A binder at this site on the NIPSNAP domain-containing protein faces a mixed surface. Arginines and glutamates lie close together across helices and strands, next to nonpolar patches, so a side chain that approaches an opposite charge may also approach a like one.

Target sequence: MLVEQRTYTAHPGKWRDYLALYQAEGLELQQRILGRMVGYYTSDSGPLNQIVHLWAYTDLNERAERRARLLAEPRWQAYVARMLPLLQSQESKFLVPAPFFQPQWSGCQEPLHGATGPASTSGPLSTD

Starting nanobody sequence: EVQLVESGGGLVQPGGSLRLSCAASGFTIMLEDMYWVRQAPGKGLEWVSEIEADINTKKYPQSVRGRFTISRDNAKNTLYLQMNSLRPEDTAVYYCAKEGGGGFPFFSSGPPIVRGQGTLVTVSS

Co-folded model of the target and the binder:
């Protein structure tokens, strides 16, 4: 299992605009397609104007497939076009849970159907 | 037809530098998460770098962090990997790749991703 921590720094005073836009236009779609939201936070002290969110995946293969599905959504593309101007910078890193900690998450994932669903051109067995 | 063509490999001494190129056709490189992966002799594929489509975030495993830099030129539809401070353990065939609808082969066998023929990098005295 891996956990991706994503840190966005919004322009000064824009983090509320970011949250409102995300809630209205991005949240349902991202949560449904990625599915394992471990946390979603804004900074209250230290570096200001930051949004920190964490997503769990079984492995890099799952992450790549789920991200590809998300990026293919026209609603997500439209959301990103409106969201990016609110951000000053973005960072991301992969985390491995410590042996004594099992991440918990909210939401229900859409199932991955390997190569049997929308990937008709590549066929099921070619995915392995 | 989707194609990826890697180039820029060669023989280099330890501590040296190379820049790999990946010319993409049949799709728009800026609309996809793009990856570099490598395969050392007798070993499986190892993830080396990622650049994200939506927010352009770049990621590296600890084995190459601080030495390798991924980038792209959207006008030329080309992906790059700048490799600095090369070590003998960086010797491998390097591939650029994207998700092809069946997952990546990081932990499985078979031809599940879109990648090119690769370019050989040899780091030796």
């Amino acid at each position: 299992m891996l956990v991706e921590q994503r840190t966005y720094t919004a322009h000064p005073g824009k983090w509320r605009d970011y949250l409102a836009l995300y809630q209205a236009e991005g949240l349902e779609l991202q949560q449904r397609i990625l599915g394992r939201m471990v946390g979603y936070y804004t900074s209250d002290s230290g570096p200001l104007n930051q949004i920190v969110h964490l997503w769990a995946y079984t492995d890099l293969n799952e992450r790549a497939e789920r991200r590809a599905r998300l990026l293919a959504e026209p609603r997500w593309q439209a959301y990103v076009a409106r969201m990016l101007p609110l951000l000053q910078s973005q960072e991301s890193k992969f985390l491995v849970p410590a042996p004594f900690f099992q991440p918990q998450w909210s939401g229900c994932q859409e199932p991955l159907h390997g190569a049997t669903g929308p990937a008709s051109t590549s066929g099921p067995l070619s995915t392995d | 037809e989707v194609q990826l063509v890697e180039s820029g490999g060669g023989l280099v001494q330890p501590g040296g530098s190379l820049r790999l190129s990946c010319a993409a056709s049949g799709f728009t490189i800026m609309l996809e998460d793009m990856y570099w992966v490598r395969q050392a002799p007798g070993k499986g594929l190892e993830w080396v770098s990622e650049i994200e489509a939506d927010i352009n975030t770049k990621k590296y495993p600890q084995s190459v962090r601080g030495r390798f830099t991924i980038s792209r030129d959207n006008a030329k539809n080309t992906l790059y990997l700048q490799m600095n401070s090369l070590r003998p353990e960086d010797t491998a065939v390097y591939y650029c790749a994207k998700e092809g609808g069946g997952g990546f082969p990081f932990f499985s066998s078979g031809p599940p991703i879109v990648r090119g023929q690769g370019t050989l990098v040899t780091v030796s005295s």

All structures and binding outcomes here are computed, and none comes from an experiment. Residues are numbered sequentially along each chain, without an antibody numbering scheme. Each trial makes one or more mutations in the incumbent, the best binder so far, and is compared with it.

## Trial 1: G102T

Is the G102T variant a weaker or stronger partner for the target? Apparently neither: predicted binding is about the same. Neither glycine nor threonine at this CDR3 position makes a lasting contact with the target, and the starting design remains the incumbent.

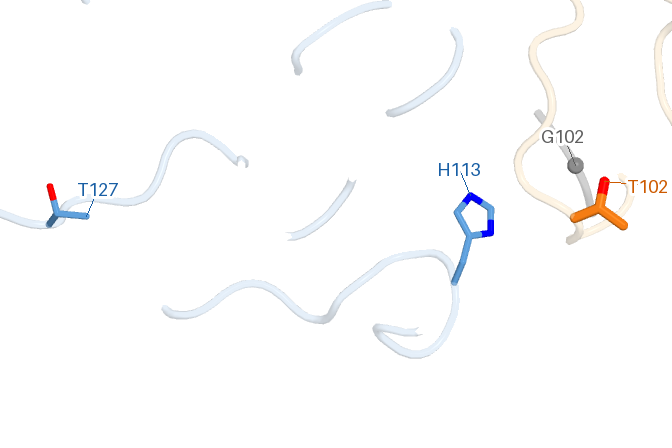
G102T is shown with target H113 and T127, with the old residue in gray, the new one in orange and target residues in blue. Dashes in these pictures mark polar contacts in a single prediction; the text follows the consensus of the predictions, so the two can differ.

## Trial 2: D33N+S108P

Does D33N+S108P damage binding? It does; predicted binding suffers badly, and both mutations are dropped. In the incumbent, CDR1 residue D33 forms a salt bridge with target R67, while S108 in CDR3 has no stable contact. The variant cannot be placed reliably on the target. Losing the charge could be responsible, as could a proline constraining the loop.

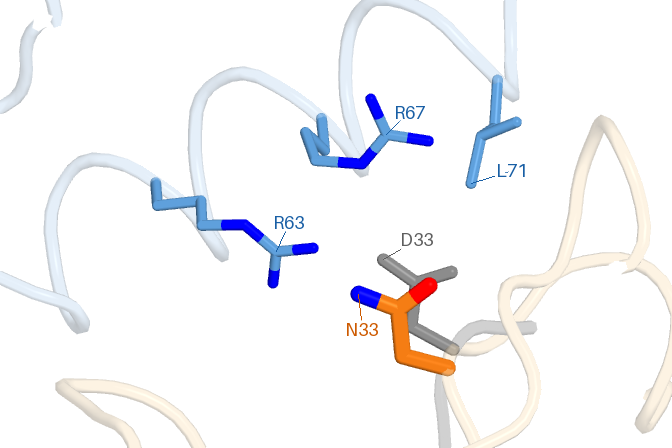
D33N is shown with target R63, R67 and L71.

## Trial 3: K59N+F106I

Would we regret ordering K59N+F106I? No, it is predicted to improve binding, and it becomes the incumbent. K59 in CDR2 forms a salt bridge with target E4, but also brings its positive charge near target R6 and R63. Neutral asparagine gives up both the attraction and the repulsion, while still hydrogen bonding to target S92 and packing against F94.

In CDR3, F106 only grazes target L60 and N61, whereas I106 makes a backbone hydrogen bond to N61. The binder shifts, bringing its Y35 against target A64. Either mutation, or both, could account for the gain.

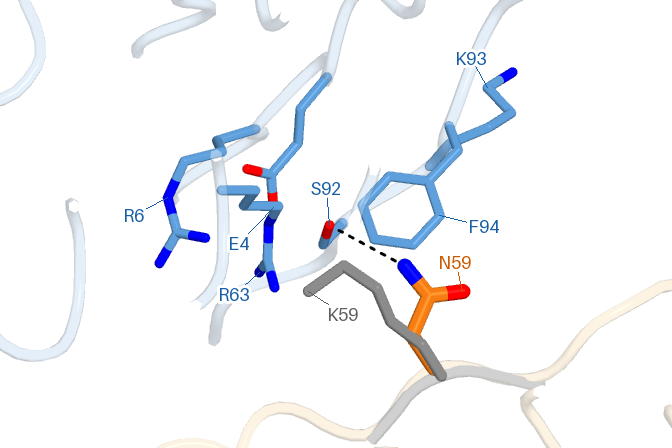
K59N is shown with target E4, R6, R63, S92, K93 and F94.

## Trial 4: I106L

Does I106L reduce binding? No, predicted binding holds, and the incumbent keeps I106. The backbone hydrogen bond to target N61 persists, which may explain why these isomeric side chains serve about equally well.

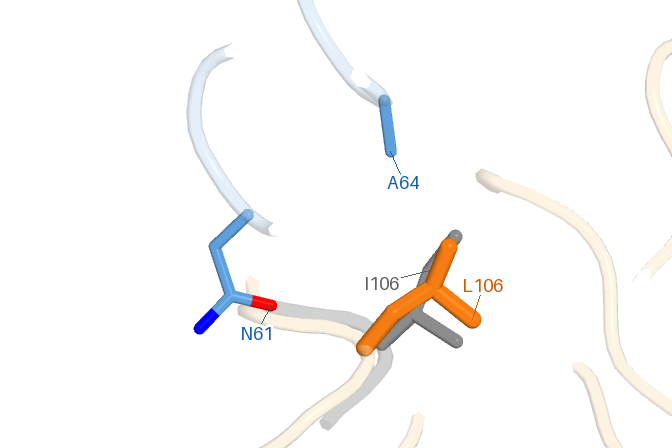
I106L is shown with target N61 and A64.

## Trial 5: E99A

Can the E99A variant out-bind the incumbent? No, it is predicted to fall short and is set aside. E99 in CDR3 rests against target E65 and A68, despite sharing a charge with E65. Alanine removes that repulsion but only brushes target A64 and A68, and the pose shifts. In this background, the lost packing or the shift may outweigh the electrostatic relief.

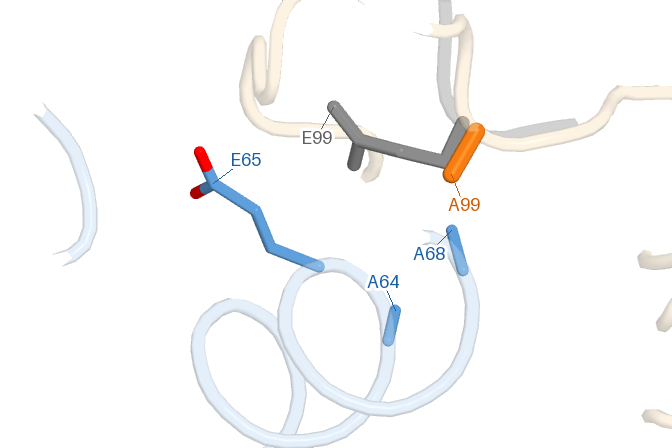
E99A is shown with target A64, E65 and A68.

## Trial 6: T57L+I106T

What happens to binding with T57L+I106T? Very little in the prediction, so the incumbent stands. Leucine extends this CDR2 position's packing from target E91 and S92 to Q90 as well. However, binder residues 106 and 107 lose their backbone hydrogen bonds to target N61, T106 merely grazes target H113, and binder N59 leaves target F94. Gains and losses may be cancelling.

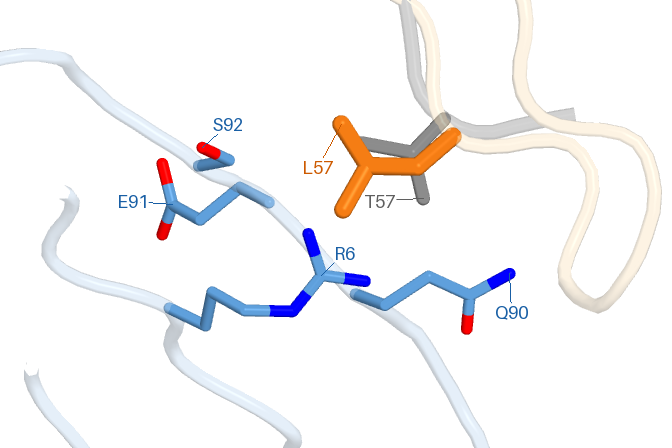
T57L is shown with target R6, Q90, E91 and S92.

## Trial 7: T57I

Is the T57I variant a weaker or stronger partner? Stronger, the prediction suggests, and it takes over as the incumbent. Isoleucine keeps the contacts with target E91 and S92 and adds Q90. It shares threonine's branching near the backbone but offers more nonpolar surface, which plausibly suits this target strand. The gain comes even though binder N59 loses its packing on target F94 and binder E50 now lies near the like charge of target E4.

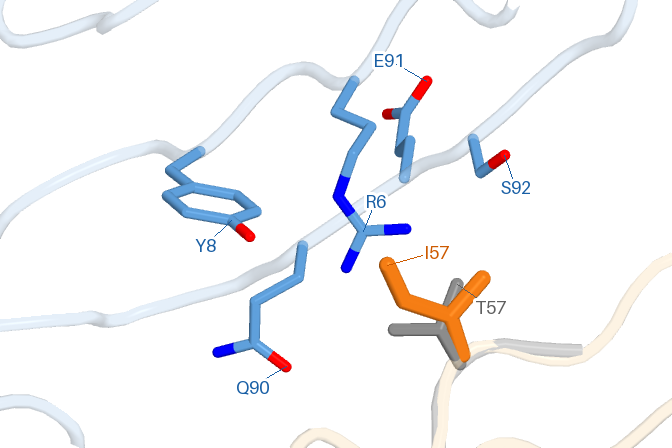
T57I is shown with target R6, Y8, Q90, E91 and S92.

## Trial 8: E99T+I106L

Does E99T+I106L harm binding? It does; modelled binding suffers, and neither mutation is kept. Threonine trades glutamate's packing on target E65 and A68 for A64. Binder L106 also reaches target A64 and retains the backbone bond to N61, while binder G103 gains one to target E65. These contacts do not readily explain the decline. Since I106L alone makes little difference in trial 4, E99T is the likelier cause.

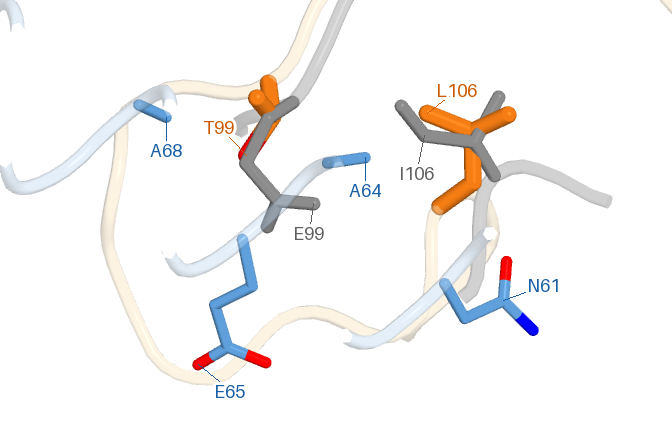
E99T+I106L is shown with target N61, A64, E65 and A68.

## Trial 9: I55L+E99A

Is I55L+E99A an order we would regret? No, computed binding improves, and both mutations enter the incumbent. In CDR2, I55 packs against target Y8, L84 and Q90; leucine exchanges the Q90 packing for M83, giving it more nonpolar surroundings. Binder A99 only skims the helix that E99 rests on.

Because E99A alone is unfavorable in trial 5, a better fit for leucine is a reasonable inference. Still, I55L is not tested alone, and alanine may behave differently in this background.

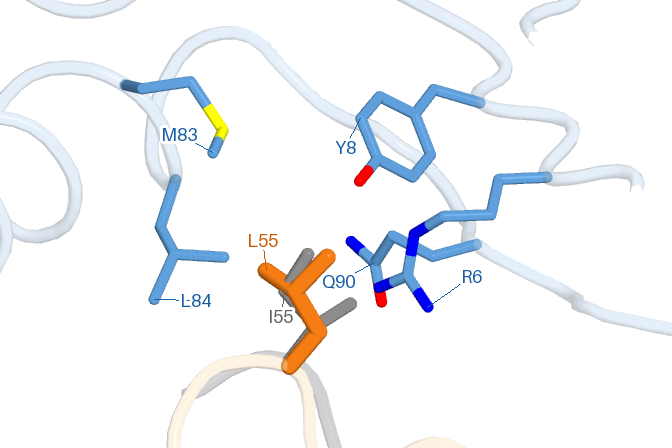
I55L is shown with target R6, Y8, M83, L84 and Q90.

## Trial 10: P105T

Does P105T weaken binding? No, binding is expected to hold, and the incumbent is unchanged. Proline in CDR3 packs against target N61, which threonine hardly reaches, while binder A99 settles against target A64. The proline contact seems either dispensable or easily offset.

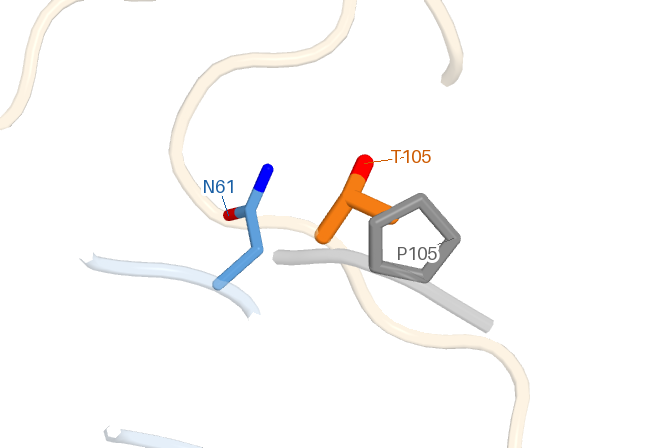
P105T is shown with target N61.

## Trial 11: D54Y

Can the D54Y variant out-bind the incumbent? No, the prediction is a tie, so D54 stays. This CDR2 aspartate forms a salt bridge with target R67, hydrogen bonds to W76 and lies against L71 and V80. Tyrosine loses the polar interactions but extends the packing to target L84, while binder L55 loses target Y8. Added nonpolar contact may compensate for the missing charge.

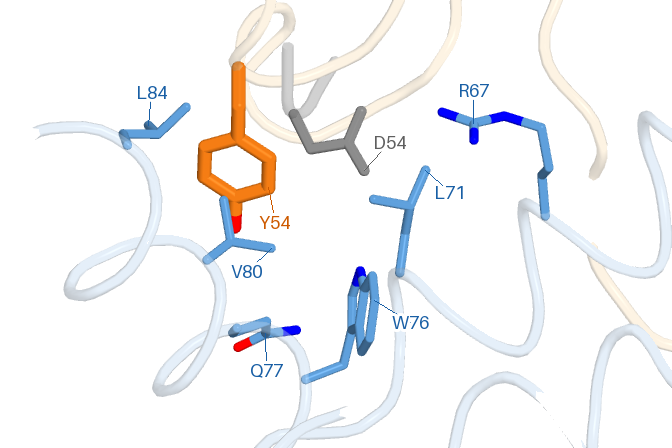
D54Y is shown with target R67, L71, W76, Q77, V80 and L84.

## Trial 12: D33E

What happens if we go with D33E? Predicted binding becomes far weaker, and the incumbent keeps D33. Glutamate still pairs with target R67 and packs against L71, so its own contacts do not explain the drop. The losses appear in CDR2: binder E52 stops packing on target R67, binder A53 leaves target L71, and binder D54 loses its hydrogen bond to target W76. The extra methylene may disturb a closely fitted cluster.

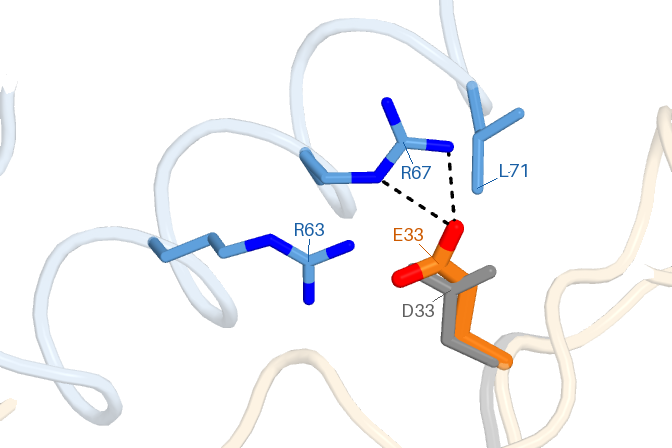
D33E is shown with target R63, R67 and L71.

## Trial 13: E52D+P105S

Is the E52D+P105S variant a weaker or stronger partner? Weaker, by prediction, and it is not carried forward. E52 in CDR2 forms salt bridges with target R6, R63 and R67, but the shorter aspartate misses R63. Binder S105 scarcely meets target N61, and binder D54 loses its bond to target W76. Since threonine is tolerated at position 105, the shortened acid is the more plausible cause, though it is not isolated.

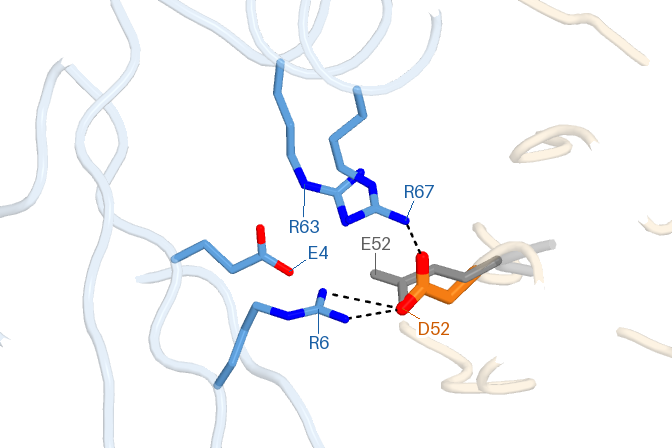
E52D is shown with target E4, R6, R63 and R67.

## Trial 14: L55P

Does L55P damage binding? It does; computed binding falls sharply, and L55 stays. Proline loses leucine's packing on target Y8, M83 and L84 and finds no steady replacement. Binder A53 also leaves target L71, and binder D54 loses its salt bridge with target R67, suggesting that proline's restricted backbone distorts the neighboring stretch of CDR2.

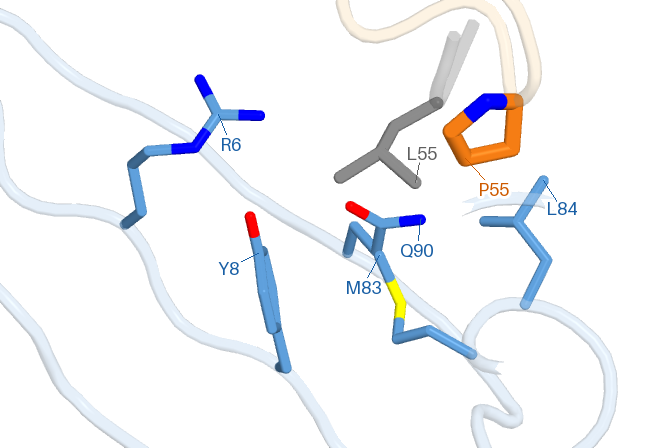
L55P is shown with target R6, Y8, M83, L84 and Q90.

## Trial 15: E50V

Would we regret ordering E50V? No, predicted binding improves, and the variant becomes the incumbent. E50 in CDR2 forms a salt bridge with target R63 but sits near the negative charge of target E4. Valine makes no persistent contact. Removing the repulsion, and perhaps the cost of stripping water from a carboxylate, may be worth more than the salt bridge.

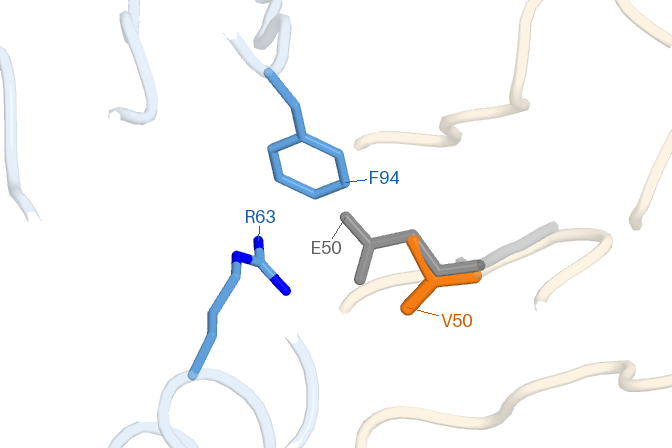
E50V is shown with target R63 and F94.

## Trial 16: E52W+D54E

Does E52W+D54E reduce binding? Yes, predicted binding drops greatly, and the incumbent stands. Binder E52 pairs with target R6, R63 and R67, and binder D54 also engages R67. The variant has no dependable pose, so its contacts are unknown. A bulky, neutral tryptophan probably suits these arginines poorly, but the longer acid at position 54 may contribute.

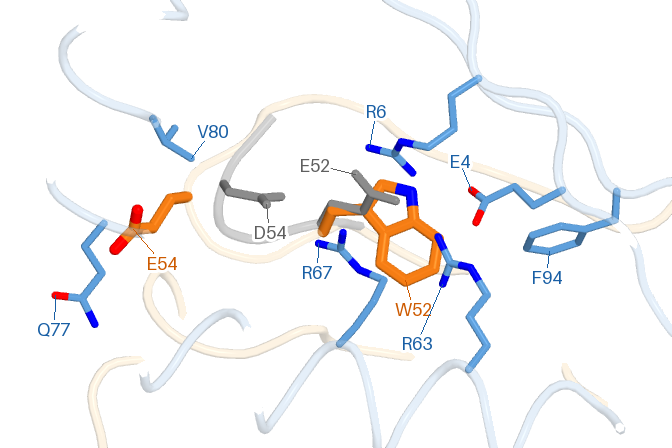
E52W+D54E is laid onto the incumbent's pose, with target E4, R6, R63, R67, Q77, V80 and F94.

## What this target wants

The best design in the series carries E50V+I55L+T57I+K59N+E99A+F106I. It is predicted to bind far better than the start, and its interface is modelled with confidence.

Final sequence: EVQLVESGGGLVQPGGSLRLSCAASGFTIMLEDMYWVRQAPGKGLEWVSVIEADLNIKNYPQSVRGRFTISRDNAKNTLYLQMNSLRPEDTAVYYCAKAGGGGFPIFSSGPPIVRGQGTLVTVSS

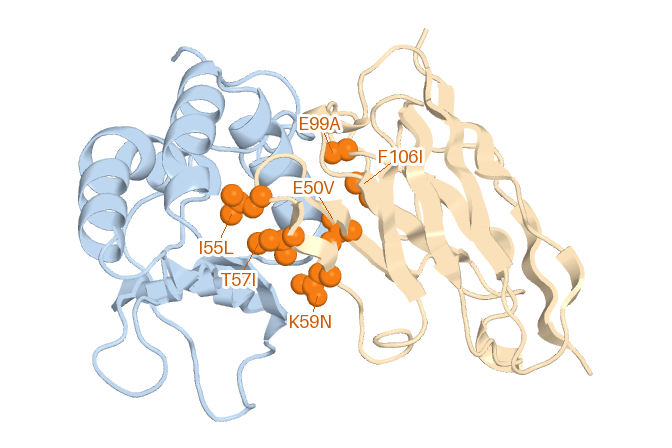
The whole final complex is shown with the target in pale blue, the binder in pale orange and side chains that differ from the start as orange spheres.

The predictions favor acids of particular lengths at the target's arginines: aspartate at binder position 33 for R67, and glutamate at 52 for R6, R63 and R67. Binder position 54 accepts either aspartate or tyrosine. Where a charge meets both attraction and repulsion at binder positions 50 and 59, the best design uses neutral valine and asparagine, although the latter is only tested as part of a pair.

Around this charged center, the predictions favor leucine at binder position 55 against target Y8, M83 and L84, and isoleucine at 57 along target Q90 to S92. Binder framework residue W47 covers target L60 and F94. CDR3 holds target N61 through backbone hydrogen bonds from positions 106 and 107, with either isoleucine or leucine at 106.

The predictions argue against lengthening binder D33 or placing proline at 55. Paired mutations also suggest caution in neutralizing D33 or replacing E52. Shortening binder E99 offers no demonstrated benefit of its own, even though the best design carries alanine there.